Mutations in an antibody Fv designed against a DUF1311 protein

The target is a DUF1311 domain-containing protein from Gammaproteobacteria. The binding site is a mostly helical surface with exposed aromatic and aliphatic side chains, bordered by a polar, charged loop.

Target sequence: MRFLLVFNLVLMSFCAQAQEREIPEDCEVLEGWVTVWIDQVRQAREQIINLKMEGQAPDSDLESKYEYVKYESERFSKAFETRCNSQGFQAQN

Starting Fv: VH: QVQLVQSGAEVKKPGASVKVSCKAFGYNFDLDYLHWVRQAPGQGLEWVGWIIPKGGVTNYAQKFQGRVTMTRDTSISTAYMELSRLRSDDTAVYYCARLKESPSSQDIWGQGTMVTVSS VL: DIQMTQSPSSVSASVGDRVTIACRASESISNNLNWYQQRPGKAPQLLIYAASNLESGVPSRFSGSGSGTDFTLTINSLQPEDFATYYCQQFFSPAGTFGGGTKLEIK

Co-folded model of the target and the binder:
């Protein structure tokens, strides 16, 4: 609930943070996005593994995609665990 | 100032593909996801999917999975939606849009692209 | 997927009337619901953000209420420019699911 205040305190580095997606305040919305990011990580890993099994290396675009979705997955998951697990939001699985 | 400008109308035959473009102005194209929404004549709005330009991350409605491909070229701030194996019931206006889903985001729609599928 | 059901599908009303339009979600979406107005031949325009917050430039005769599964758009004292189609849209899930629309026609 003090998300805007924390956001303001990071304002001096906000030019760097303005390049990041906003994390939803609603825990149920945030949980949905965590699921999206985890699935994107899984898909990118599968693509990389499949290429390696065919004797190929991932190109720089696929590597960049993997690093990006991994970063967002970690960022959103940490926010969810910090804000929402204390409110009784537990993974159904 | 912030706007989305789409490519012009298309007429296609059944079985063909169409690729609609959406050029963004006035905001950081890379970071915010861009939705595609269509509307058949006289019908309601139907969500097709979204793309996050950074990383080319996509999420498609199940109805379109396997027929739609969303891509982008970040160097020209342009997103693309390609729909393949067109049918007459794909006739619609296709919109790209930023939907307001947080307090700081802005709701912006492109002008729409009419795609007509007829023999 | 979250299903959004609007009612009625159409309504006839006169200038000056009060009209309410309902939207129901298949599961709780808290307040994560937007209302759009679409005039013929135009792209949709956002009226209400997050169930009840009036967008900048939208007349105060528009209001939204509700949370959970049941939501209402109210238009007080209809004006000629209000005859349009209205859509609810959920943003609780990452998909941009819309209701089927309510067409508001002049009586």

All structures and effects on binding described here are model predictions, and none has been measured. Numbering is sequential along each chain. Binder residues carry the prefix VH or VL, and unprefixed residues belong to the target. Each variant is built on and compared with the reference, the best design so far, which is initially the starting Fv.

(1) VH G55Y is a predicted improvement on the reference. The CDR-H2 glycine only grazes K65 and Y68, whereas tyrosine packs against both and against S64, suggesting that its broad ring suits this helical surface. The pose also shifts: VH E101 gains a salt bridge with R21, VH L31 loses its backbone hydrogen bond to R21, and VH I52 loses contact with R21 and W37. The mutation is carried forward.

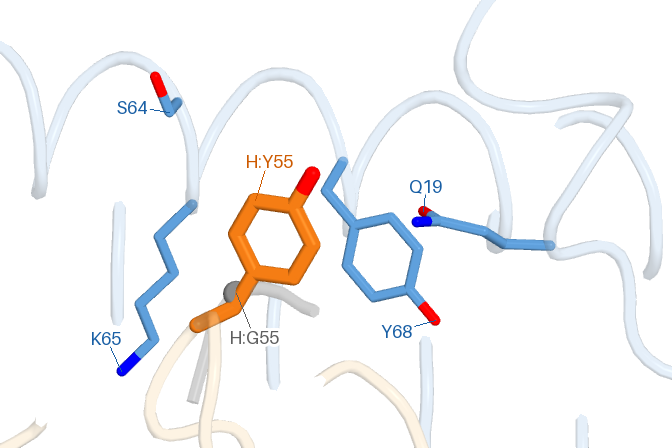
VH G55Y is shown near Q19, S64, K65 and Y68, with the old side chain gray, the new one orange and target residues blue. The close-ups each come from a single predicted structure, whose polar contacts are dashed; only those that persist from model to model count as bonds in the text.

(2) VL N32Y reduces predicted binding relative to the reference. This CDR-L1 asparagine has no consistent target contact in the reference, while tyrosine rests against D26 and V29. VH L31 regains its hydrogen bond to R21 and reaches Y68, but the VH E101 salt bridge disappears, a loss that may outweigh the added contacts. The reference stands.

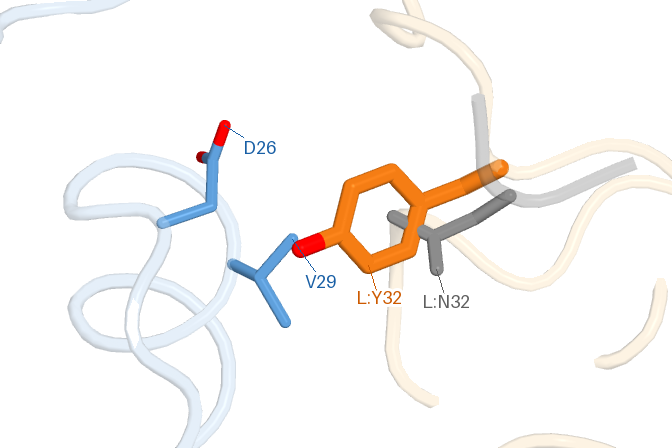
VL N32Y is shown beside D26 and V29, with the old binder overlaid on the new pose.

(3) The VH I52W variant's computed affinity decreases sharply. The CDR-H2 isoleucine lies against Y68, but the variant cannot be placed reliably on the target, so its contacts are unknown. The indole ring may be too large for the available space. Isoleucine is retained.

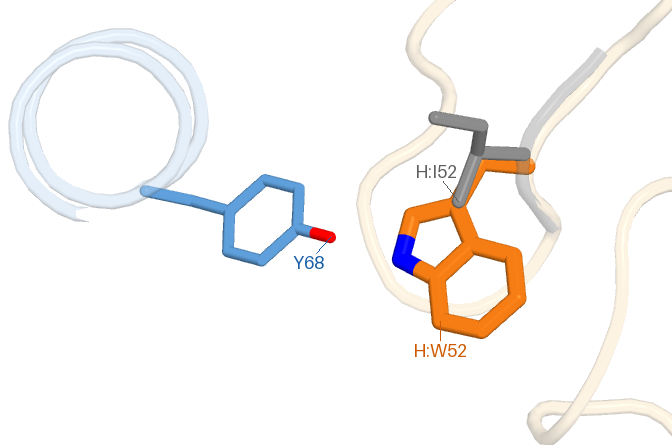
VH I52W is shown with Y68, the old binder superimposed on the new pose.

(4) VL P94W appears unfavorable to binding in the model. Proline and tryptophan at this CDR-L3 position both contact G32, W33 and V36, so the contacts do not explain the decline. A compact, rigid proline may fit the helix better or help hold the loop's shape. The mutation is dropped.

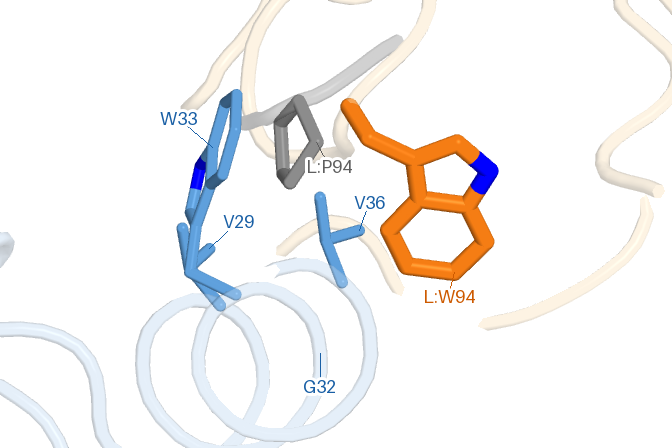
VL P94W is shown with V29, G32, W33 and V36.

(5) For predicted binding, VH Y33L is beneficial. The CDR-H1 tyrosine packs against R21 and W33 and hydrogen-bonds to R21; leucine keeps the packing without the bond. Meanwhile VH L31 gains a backbone hydrogen bond to R21 and contact with Y68, and VH I52 returns to W37. The smaller side chain plausibly lets its neighbors settle closer to the target. This variant becomes the reference.

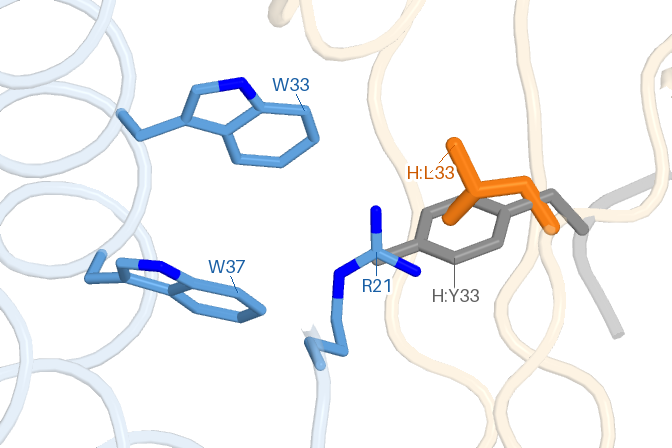
VH Y33L is shown with R21, W33 and W37.

(6) VL S28Y gives essentially no predicted change from the reference. The CDR-L1 serine just brushes E28, and tyrosine makes similarly faint contact with D26, consistent with a peripheral position. A salt bridge appears between VH R72 and D61 without evident net benefit. Serine stays.

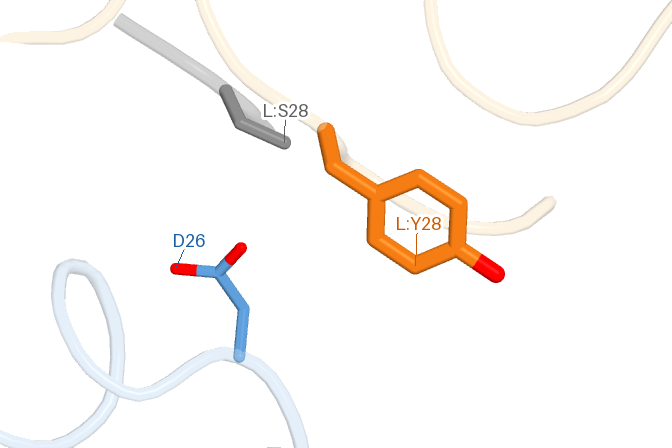
VL S28Y is shown near D26.

(7) VH V57I + VL F92H improves modelled binding over the reference. In CDR-H2, isoleucine keeps valine's contacts with Q40, K65, Y68 and V69, and its extra carbon may fill that space better. In CDR-L3, phenylalanine only skims V29 and W33, whereas histidine packs against E28 and hydrogen-bonds to it, a suitable pairing of a polar ring with an acidic residue. Neither mutation is tested alone, so the gain belongs to the pair. Both are carried forward.

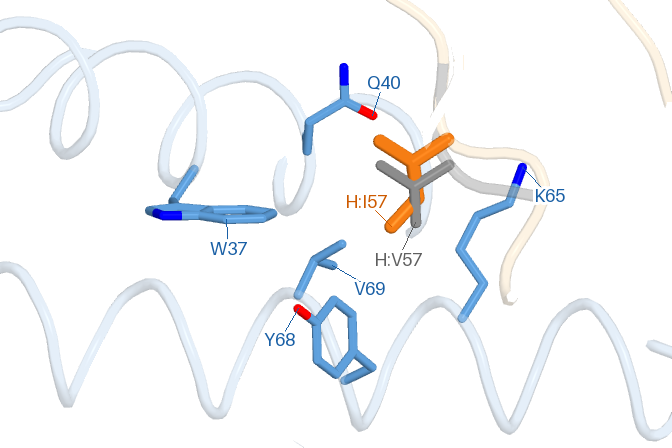
VH V57I is shown among W37, Q40, K65, Y68 and V69.

(8) The expected affinity of VL N32V + VL P94L decreases. Valine packs against V29, where asparagine has only marginal contact with D26 and V29. Leucine meets the same G32, W33 and V36 as proline. These contacts offer no clear cause; losing proline's rigidity would fit the VL P94W result, but the two mutations cannot be separated. Neither is kept.

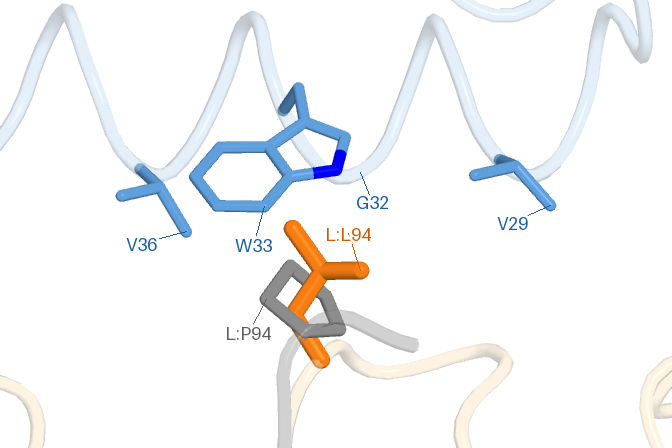
VL P94L is shown with V29, G32, W33 and V36.

(9) VH L31R appears strongly unfavorable to predicted binding. The CDR-H1 leucine contacts Q19, E20, R21 and Y68 and makes a backbone hydrogen bond to R21. Arginine retains only the Q19 contact. The lost interactions probably account for much of the decline, and a positive charge near R21 may add to it. Leucine remains.

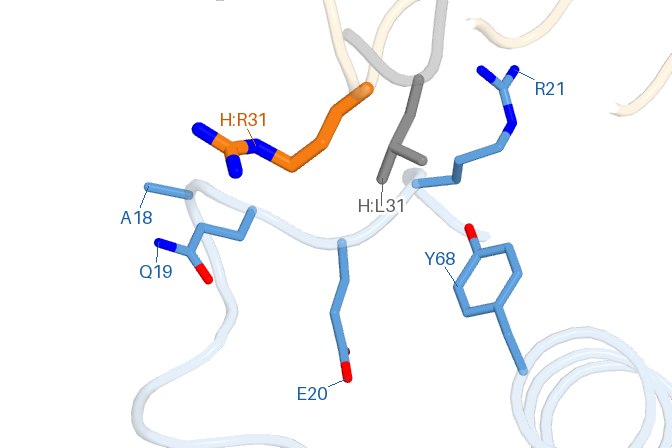
VH L31R is shown with A18, Q19, E20, R21 and Y68.

(10) For computed binding, VH Y55L is highly detrimental. Leucine touches S64 and Y68 as tyrosine does, but contacts change elsewhere. VH I52 gains R21 and VH K54 gains Y68, while VH L31 loses Y68, VH L33 loses R21 and the VH E101 salt bridge breaks. Tyrosine may therefore support the seating of the wider interface, and it is retained.

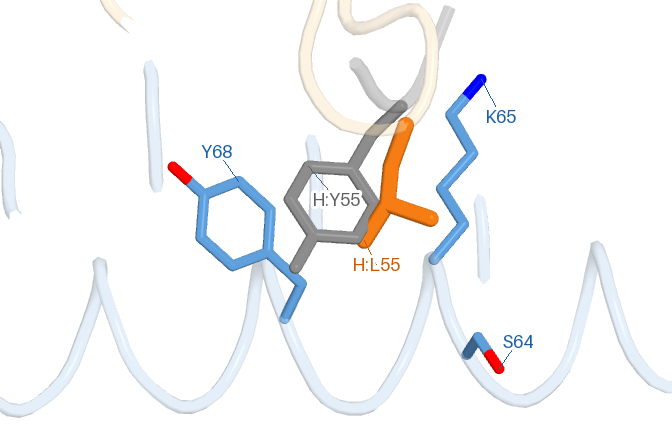
VH Y55L is shown beside S64, K65 and Y68.

(11) VH E101K is a large predicted regression from the reference. The CDR-H3 glutamate forms a salt bridge with R21, whereas lysine merely grazes W33 and is probably repelled by the arginine. VH L31 also loses Q19 and E20, and VH L33 loses R21. A new hydrogen bond from VH S102 to E22 does not compensate, and the mutation is discarded.

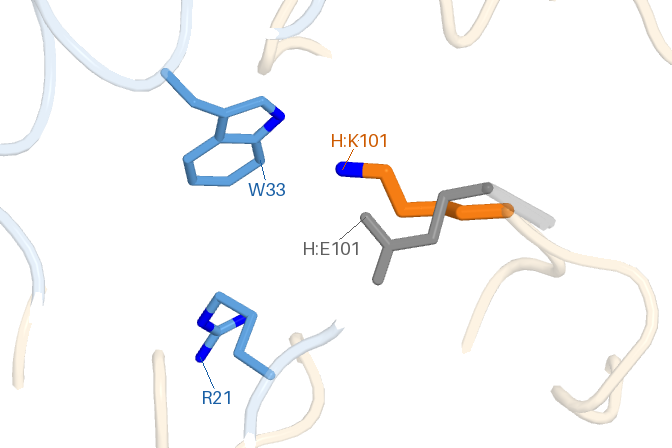
VH E101K is shown with R21 and W33.

(12) VH L31Y reduces modelled binding relative to the reference. Tyrosine preserves leucine's contacts with Q19 and Y68 and the backbone hydrogen bond to R21, but no longer packs against E20 or R21. Keeping more of these interactions than arginine does may explain its milder penalty. The reference is unchanged.

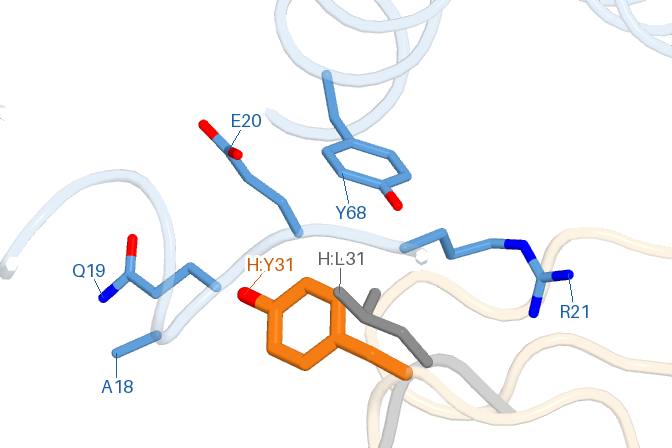
VH L31Y is shown with A18, Q19, E20, R21 and Y68.

(13) The predicted affinity of VH I57Q + VH E101W falls steeply. The original residues supply packing against Q40, K65, Y68 and V69 and the salt bridge to R21, respectively. No dependable pose emerges for the variant. Glutamine makes a hydrophobic position polar, and tryptophan replaces a charge with bulk, so either or both could be responsible. Neither is adopted.

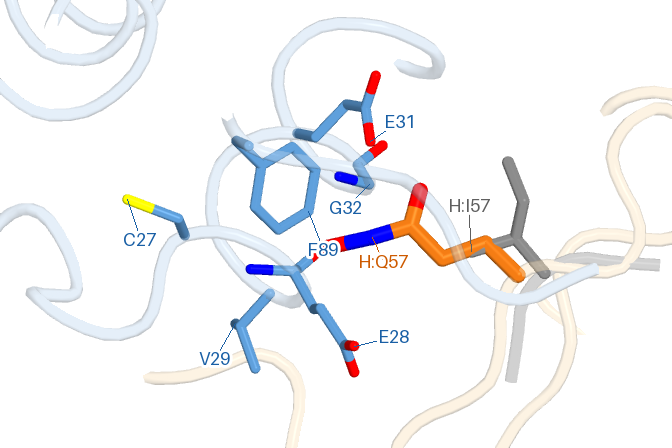
VH I57Q is shown with C27, E28, V29, E31, G32 and F89, the old binder overlaid on the new pose.

(14) VH W50L + VL H92S appears very unfavorable to binding in the model. The CDR-H2 tryptophan spans W33 and V36, while leucine reaches only W33. Serine keeps histidine's hydrogen bond to E28 but not its packing. Elsewhere, VH I52 gains R21 and W33, VH I57 exchanges V69 for W37, VH L31 loses Y68 and the VH E101 salt bridge is lost. The smaller side chains may unsettle the interface, though their individual effects are unknown. Both mutations are dropped.

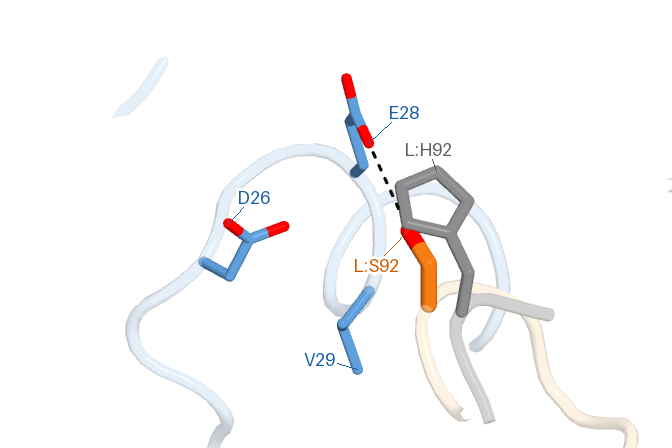
VL H92S is shown near D26, E28 and V29.

(15) For predicted binding, VH Y55I is strongly detrimental. Isoleucine keeps tyrosine's contacts with S64 and Y68 and adds K65, yet the VH E101 salt bridge is lost. Together with VH Y55L, this suggests that hydrophobic contact alone is insufficient here and that tyrosine's shape or reach matters. The reference stands.

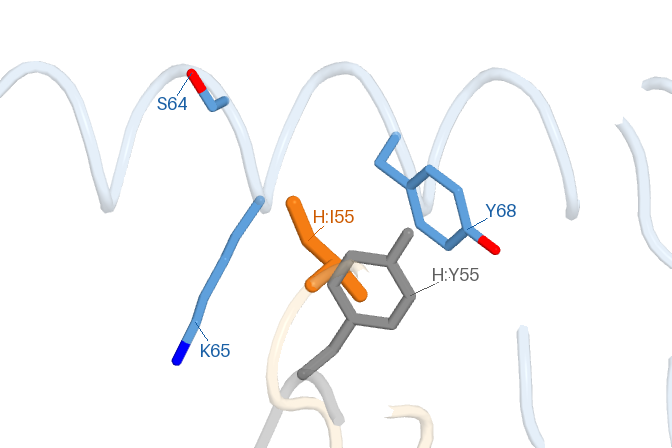
VH Y55I is shown beside S64, K65 and Y68.

The best design overall is variant 7, which carries VH Y33L + VH G55Y + VH V57I + VL F92H. It is predicted to bind far better than the starting Fv, and its interface is modelled with confidence.

Final Fv: VH: QVQLVQSGAEVKKPGASVKVSCKAFGYNFDLDLLHWVRQAPGQGLEWVGWIIPKYGITNYAQKFQGRVTMTRDTSISTAYMELSRLRSDDTAVYYCARLKESPSSQDIWGQGTMVTVSS VL: DIQMTQSPSSVSASVGDRVTIACRASESISNNLNWYQQRPGKAPQLLIYAASNLESGVPSRFSGSGSGTDFTLTINSLQPEDFATYYCQQFHSPAGTFGGGTKLEIK

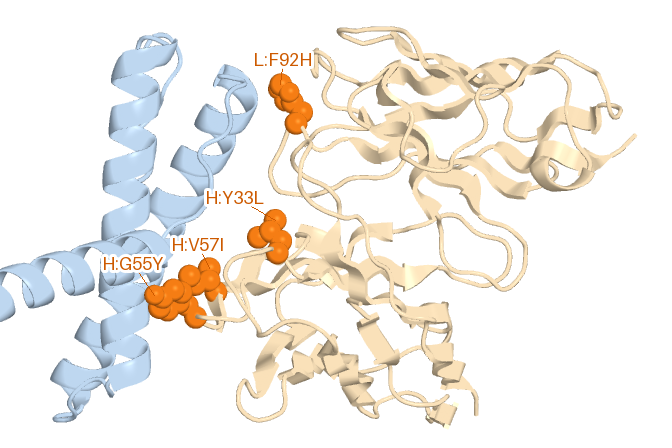
The final complex is shown with the target pale blue, the binder pale orange and side chains that differ from the start as orange spheres.

Along the target's loop, the predictions favor surrounding R21 with a glutamate at VH 101 and leucines at VH 31 and VH 33. Around Y68, they favor tyrosine at VH 55 over glycine, leucine or isoleucine, with a branched hydrophobic residue at VH 57. The helix bearing W33, V36 and W37 is covered by VH W50, VH I52 and the compact VL P94, while VH T58 makes a backbone hydrogen bond to Q40 and VL H92 offers E28 a polar partner. The preferences at VH 50, VH 57 and VL 92 rest on paired mutations only. The predictions disfavor positive charge near R21 and large aromatic replacements at VH 31, VH 52, VL 32 and VL 94. They also argue against adding local contacts at the cost of the R21 salt bridge.